Biochemist: What is the target, and how does the starting nanobody sit on it?

Target: MHDYRLIGAKEVASKLGVSKGTAYRIIRDLNADMEAEGKKTIPGKVDEGKFMLAYFADLPGRSAGDER

Starting nanobody: QVQLVETGGGLVQAGGSLRLSCATSGFTFSDYVMGWYRQAPGKERELVASIANNGFAEYADSVKGRFTISRDNAKNTISLEMNSLKPDDTAVYYCNIRHIITRRRGNWGQGTQVTVSS

Predicted structure:
Amino acid sequence: MHDYRLIGAKEVASKLGVSKGTAYRIIRDLNADMEAEGKKTIPGKVDEGKFMLAYFADLPGRSAGDER
Amino acid sequence: QVQLVETGGGLVQAGGSLRLSCATSGFTFSDYVMGWYRQAPGKERELVASIANNGFAEYADSVKGRFTISRDNAKNTISLEMNSLKPDDTAVYYCNIRHIITRRRGNWGQGTQVTVSS
């Protein structure tokens, strides 16, 4: 069972091999996407699922079709 | 322009091994998370393994312990070592990249076919 959890800049930096400053930028950008989707966010933290989907999940582009 | 070329697929018996290679060009290798994906007939493309610049790797549960992703920054390649292959691993395998800052994905190539017979 996967629980929802938030991760911070330290874990983002560790998983991507970037500076902590870059990790905060990434978190801000992902949270902007979530807010555009109508979801609430917390500064400096990001949903782990959103983060993993953005960088480590399946990347079909679009529904099994080619991207244009 | 980013280019990705998959090689190393083939026909193997169950329990066998293959090593896939992805030649990359047209980008700064360290700016990307890289991964191997597969698409079986009638299924959506799925992540198999991914690797960040610092070597942090994630694997689909179905391949953990059997597959190993690696990267060679000097040769601009990523590889997928596949051991203990099963018929369920039969698919076209693709590599791709995702830019850490912009999240822009590379274009999908033609992939390389892996067929595991029982």

Structural biologist: The target is a helix-turn-helix type 11 domain-containing protein from Actinomycetota. All structures and binding effects here are predictions, not experimental results. Numbering runs sequentially along each chain, without an antibody scheme.

The binder gathers around two target aromatics, Y55 and F56. Its CDR1 residue V33 touches both, while framework L47 and CDR2 residues S50 and F56 surround the target's F56. In CDR3, R98 and R103 lie against target Y55, and I100 hydrogen-bonds to it through its own backbone. Salt bridges join binder E58 to target K15 and binder R103 to target D33.

Biochemist: What do N53V, F56Y and E58F do together in the binder's CDR2?

Structural biologist: Predicted binding is stronger, making this the best design so far. F58 gives up the salt bridge to target K15 but covers target M52, F56 and A57, a greasy patch that plausibly suits a ring. Y56 keeps the old contacts, and V53 meets target G17. Binder Y37, R98 and R105 also gain polar contacts with target D58. No single substitution can be credited, and all three carry forward.

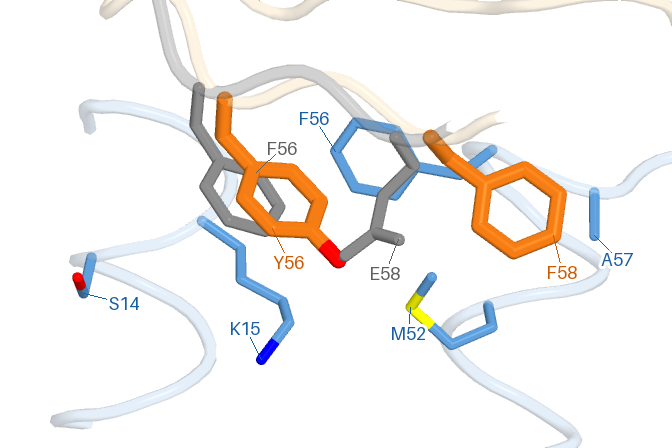
F56Y and E58F near target K15, M52, F56 and A57, with old side chains gray, new ones orange and target residues blue. Each close-up shows one of several predicted models, with close polar atoms joined by dashes; only those that persist from model to model count as bonds in the text.

Biochemist: What about R103K in CDR3?

Structural biologist: It ranks worse. Lysine keeps the salt bridge to target D33 and contact with Y55 but loses L30, suggesting that arginine's reach and flat end matter alongside its charge.

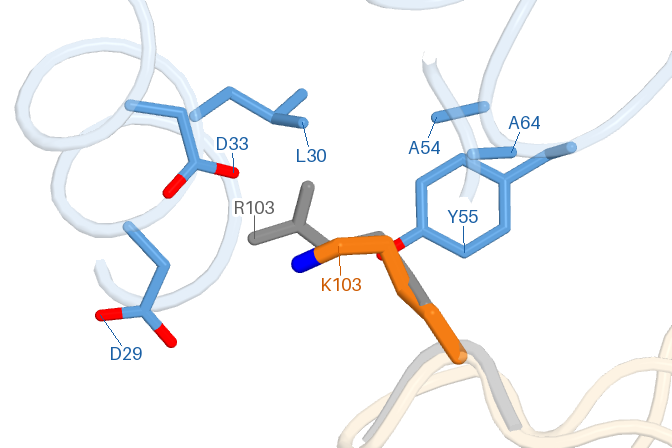
R103K beside target L30, D33 and Y55.

Biochemist: And S50I, Y56V and F58I?

Structural biologist: Computed binding goes down sharply. I50 cannot make serine's hydrogen bond to the backbone of target F56, neither V56 nor I58 holds a steady contact, and the pose shifts. The lost rings and hydroxyl may all contribute.

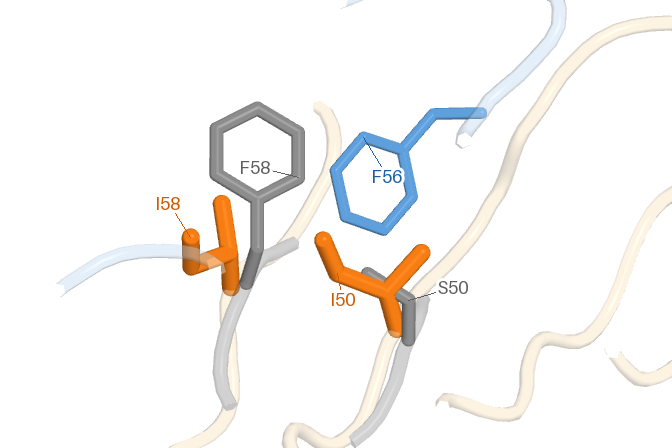
F58I and S50I near target F56, with the old binder laid onto the new pose.

Biochemist: How does the variant with V53H, I101H and R103G fare?

Structural biologist: It is far inferior by the score. H53 hydrogen-bonds to the backbone of target G17 and H101 touches target T22, but G103 abandons target L30, D33 and Y55. That loss is the likeliest cause, though it is not isolated here.

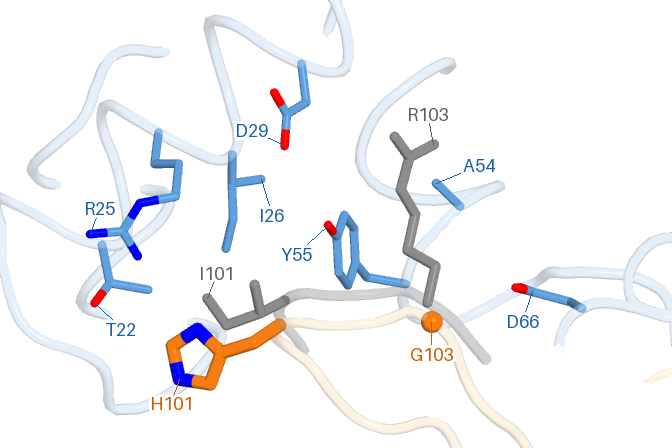
R103G and I101H with target T22, R25, D29 and Y55.

Biochemist: What happens with the reversion Y56F?

Structural biologist: Predicted affinity is about the same, so tyrosine stays. Either ring rests against target K15 and F56, with phenylalanine adding M52. The hydroxyl appears dispensable.

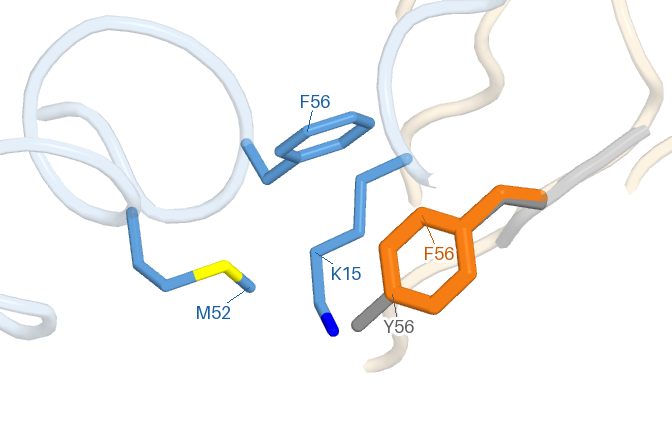
Y56F beside target K15, M52 and F56.

Biochemist: And S50M, Y56K and R103G together?

Structural biologist: That variant ranks far worse. It removes a hydroxyl, a ring and an arginine that all engage the target, but the binder can no longer be placed reliably, so its new contacts are unknown.

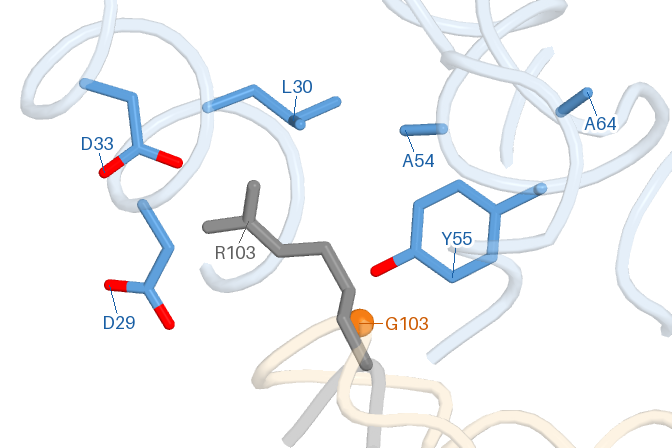
R103G with target L30, D33 and Y55.

Biochemist: What does Y56Q do alone?

Structural biologist: Predicted binding is weaker. Glutamine trades the ring's contacts with target K15 and F56 for a hydrogen bond to target S14. The binder shifts, and its Y37 and S50 lose their hydrogen bonds, so a ring here probably helps seat it.

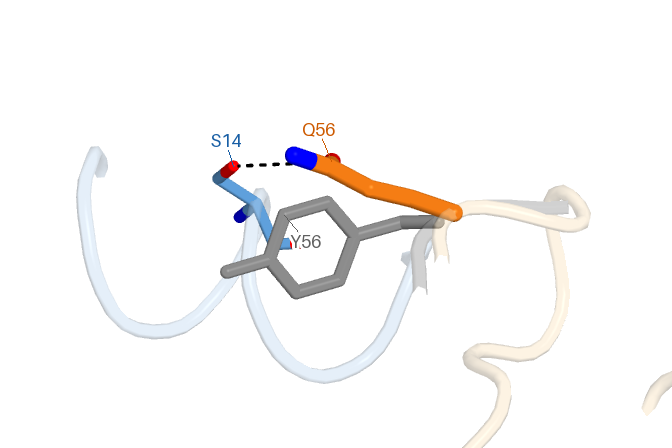
Y56Q near target S14, with the old binder laid onto the new pose.

Biochemist: What about S30T and M34A in CDR1?

Structural biologist: Computed binding goes up, and both join the best design so far. Neither position touches the target steadily before or after, so the contacts do not explain the gain.

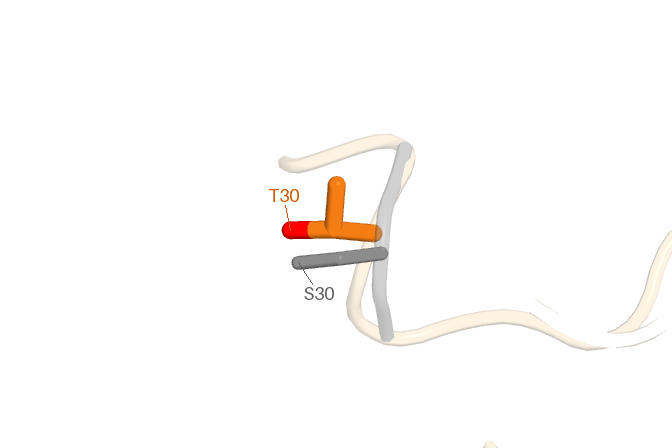
S30T, with no target residue close enough to draw.

Biochemist: On that background, how do Y56F and R103F fare?

Structural biologist: Predicted affinity is much lower, with no dependable binding arrangement. Since Y56F was neutral earlier, suspicion falls on F103, which cannot form arginine's salt bridge with target D33.

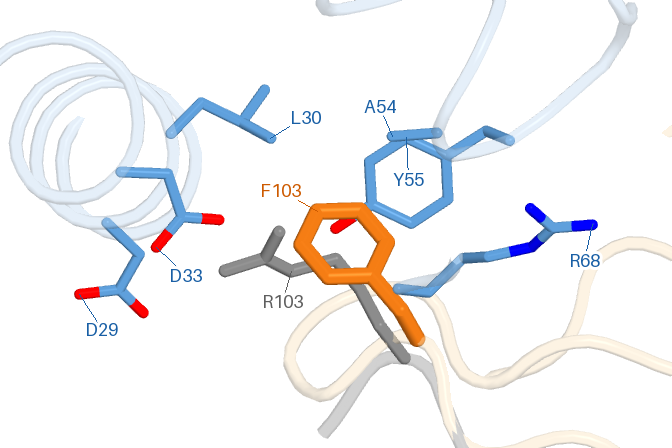
R103F near target L30, D33 and Y55, with the variant laid onto the earlier design's pose.

Biochemist: And S50T, H99N and I101E?

Structural biologist: The ranking is essentially unchanged, and none is kept. Threonine preserves the hydrogen bond to the backbone of target F56, while N99, like histidine, only grazes target Y55. E101 gains a salt bridge to target R25, without a net benefit in this combination.

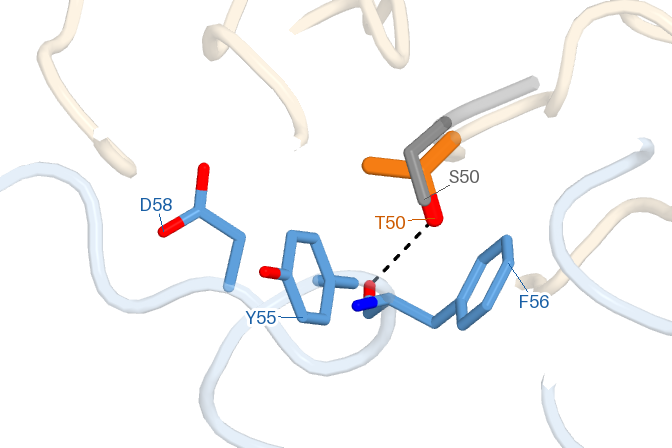
S50T beside target Y55, F56 and D58.

Biochemist: What does R98K do?

Structural biologist: Computed binding holds about level, and arginine stays. Lysine retains the hydrogen bond to the backbone of target A54, and exchanges contact with target Y55 for a salt bridge to target D58. Either positive side chain seems to serve.

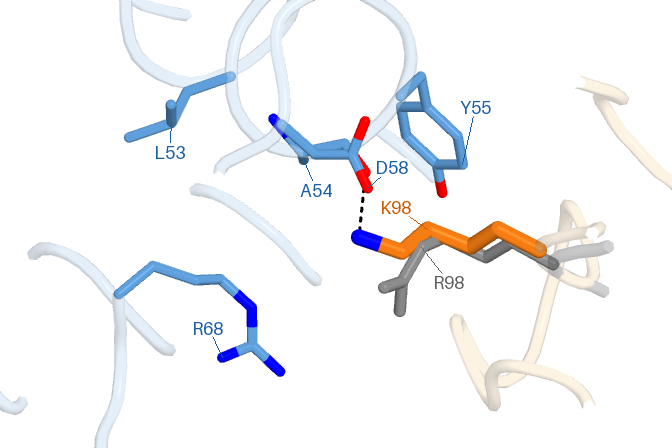
R98K near target A54, Y55 and D58.

Biochemist: What about A52L with R98E?

Structural biologist: Predicted binding is far weaker, and the binder's placement becomes uncertain. Leucine may crowd target L16 and F56, where alanine fits, while glutamate cannot donate the hydrogen bond to target A54 and brings negative charge near D58. Either could be responsible.

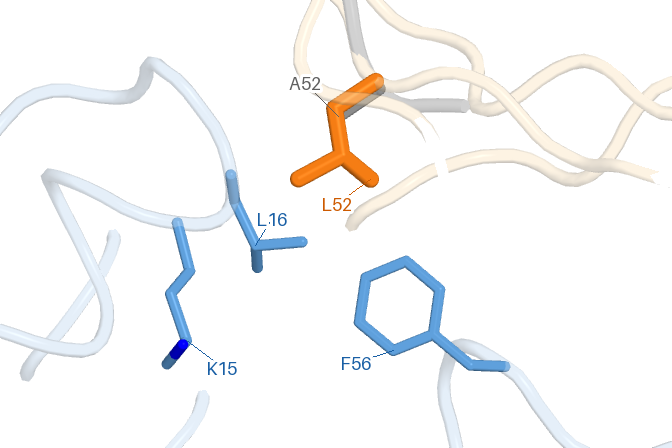
A52L with target K15, L16 and F56.

Biochemist: And R98Q by itself?

Structural biologist: It ranks far worse. Glutamine only brushes target A54 and Y55, the pose moves, and binder S50 loses its hydrogen bond. Given that lysine is tolerated, this position probably needs a long, positive side chain.

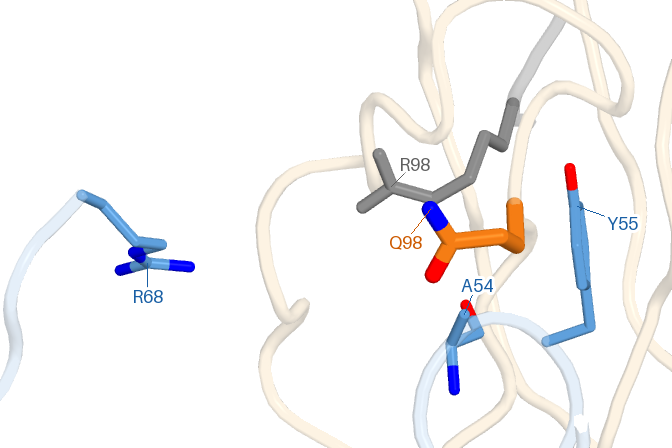
R98Q near target A54, Y55 and R68.

Biochemist: What does R103G do alone?

Structural biologist: Computed binding goes down steeply, and no trustworthy pose emerges. Arginine touches target L30, Y55 and R68 and pairs with D33. Removing it is enough for a large loss, which may account for much of the damage in the earlier variants containing R103G.

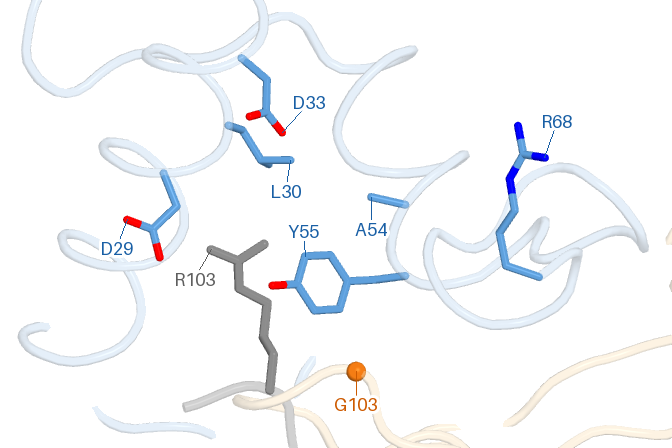
R103G beside target L30, D33, Y55 and R68.

Biochemist: How about V33I, S50I and F58M?

Structural biologist: This variant is much inferior by the score. I33 adds contact with target L16, but I50 loses the hydrogen bond to target F56, and M58 no longer reaches target A57. Binder A52 and Y56 also come away from target F56, perhaps displaced by the added bulk.

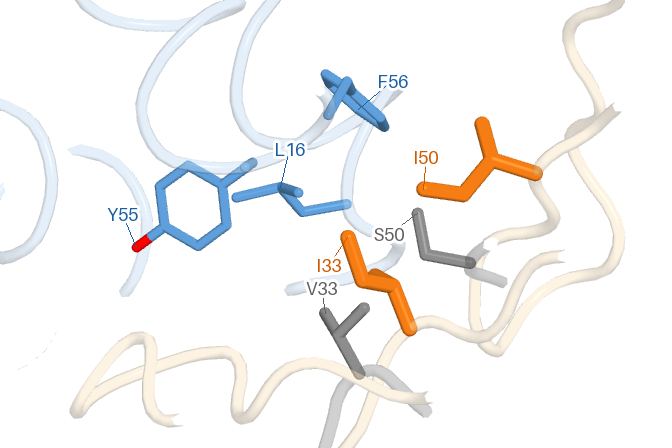
V33I and S50I near target L16, Y55 and F56.

Biochemist: And S50V with F58Y?

Structural biologist: Predicted affinity is far lower. Y58 keeps target M52 but loses F56 and A57, and V50 lacks the hydrogen bond. Valine is about the size of the tolerated threonine, which points to the hydroxyl, although F58Y may share the blame.

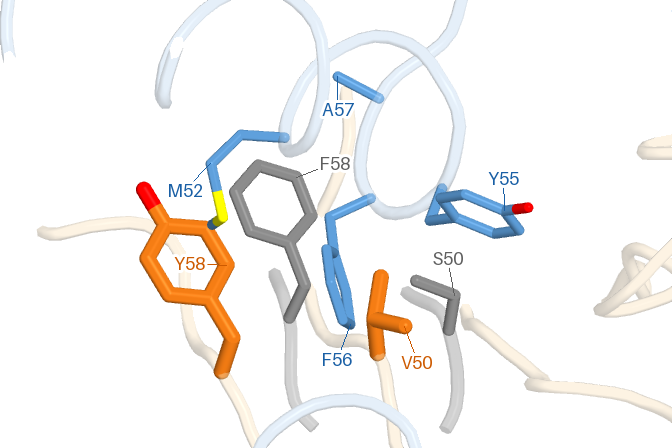
F58Y and S50V with target M52, Y55, F56 and A57.

Biochemist: What do S50L, H99Y and I101Y give?

Structural biologist: They rank far worse, with a pose too uncertain to read. The replaced H99 and I101 only skim the target, whereas leucine again removes the hydroxyl at 50. That fits the pattern, but the two bulky tyrosines could also interfere.

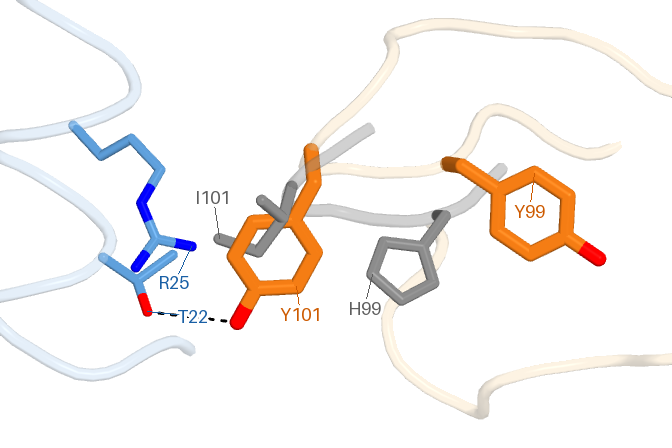
I101Y and H99Y with target T22 and R25.

Biochemist: What about A52G?

Structural biologist: Predicted binding is stronger, and the substitution is kept. Glycine has little contact with target L16 and F56, which alanine leans against. However, binder V53 gains a backbone-to-backbone hydrogen bond with target L16, and both V53 and I100 now press against that leucine, while binder N54 loses its bond to target S14. Removing the methyl probably lets the backbones draw closer.

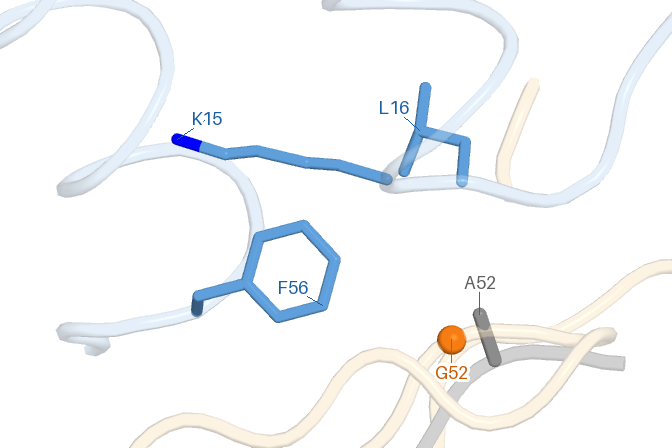
A52G beside target K15, L16 and F56.

Biochemist: Which design is best overall?

Structural biologist: The one carrying S30T, M34A, A52G, N53V, F56Y and E58F. It ranks far better than the start, and its interface is predicted with confidence.

Final nanobody: QVQLVETGGGLVQAGGSLRLSCATSGFTFTDYVAGWYRQAPGKERELVASIGVNGYAFYADSVKGRFTISRDNAKNTISLEMNSLKPDDTAVYYCNIRHIITRRRGNWGQGTQVTVSS

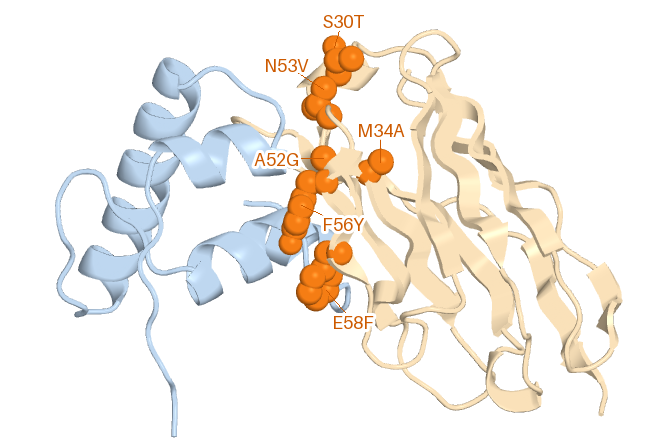
The whole final complex, with the target pale blue, the binder pale orange and side chains that differ from the start as orange spheres.

Biochemist: So what does this target want from a binder?

Structural biologist: The predictions favor a close fit around target Y55 and F56, secured by polar contacts. In the binder's CDR3, that means arginine at 103, spanning target L30, D33 and Y55, and arginine or lysine at 98, reaching the backbone of target A54.

In CDR2, they favor a small hydroxyl side chain at 50, glycine at 52 beside target L16, tyrosine or phenylalanine at 56, and phenylalanine at 58 over target M52, F56 and A57. The preferences at 50 and 58 are less certain because they rest on combined substitutions.

They argue against shortening binder residue 103, removing the positive charge at 98, giving up the ring at 56 and, probably, putting a purely hydrophobic side chain at 50.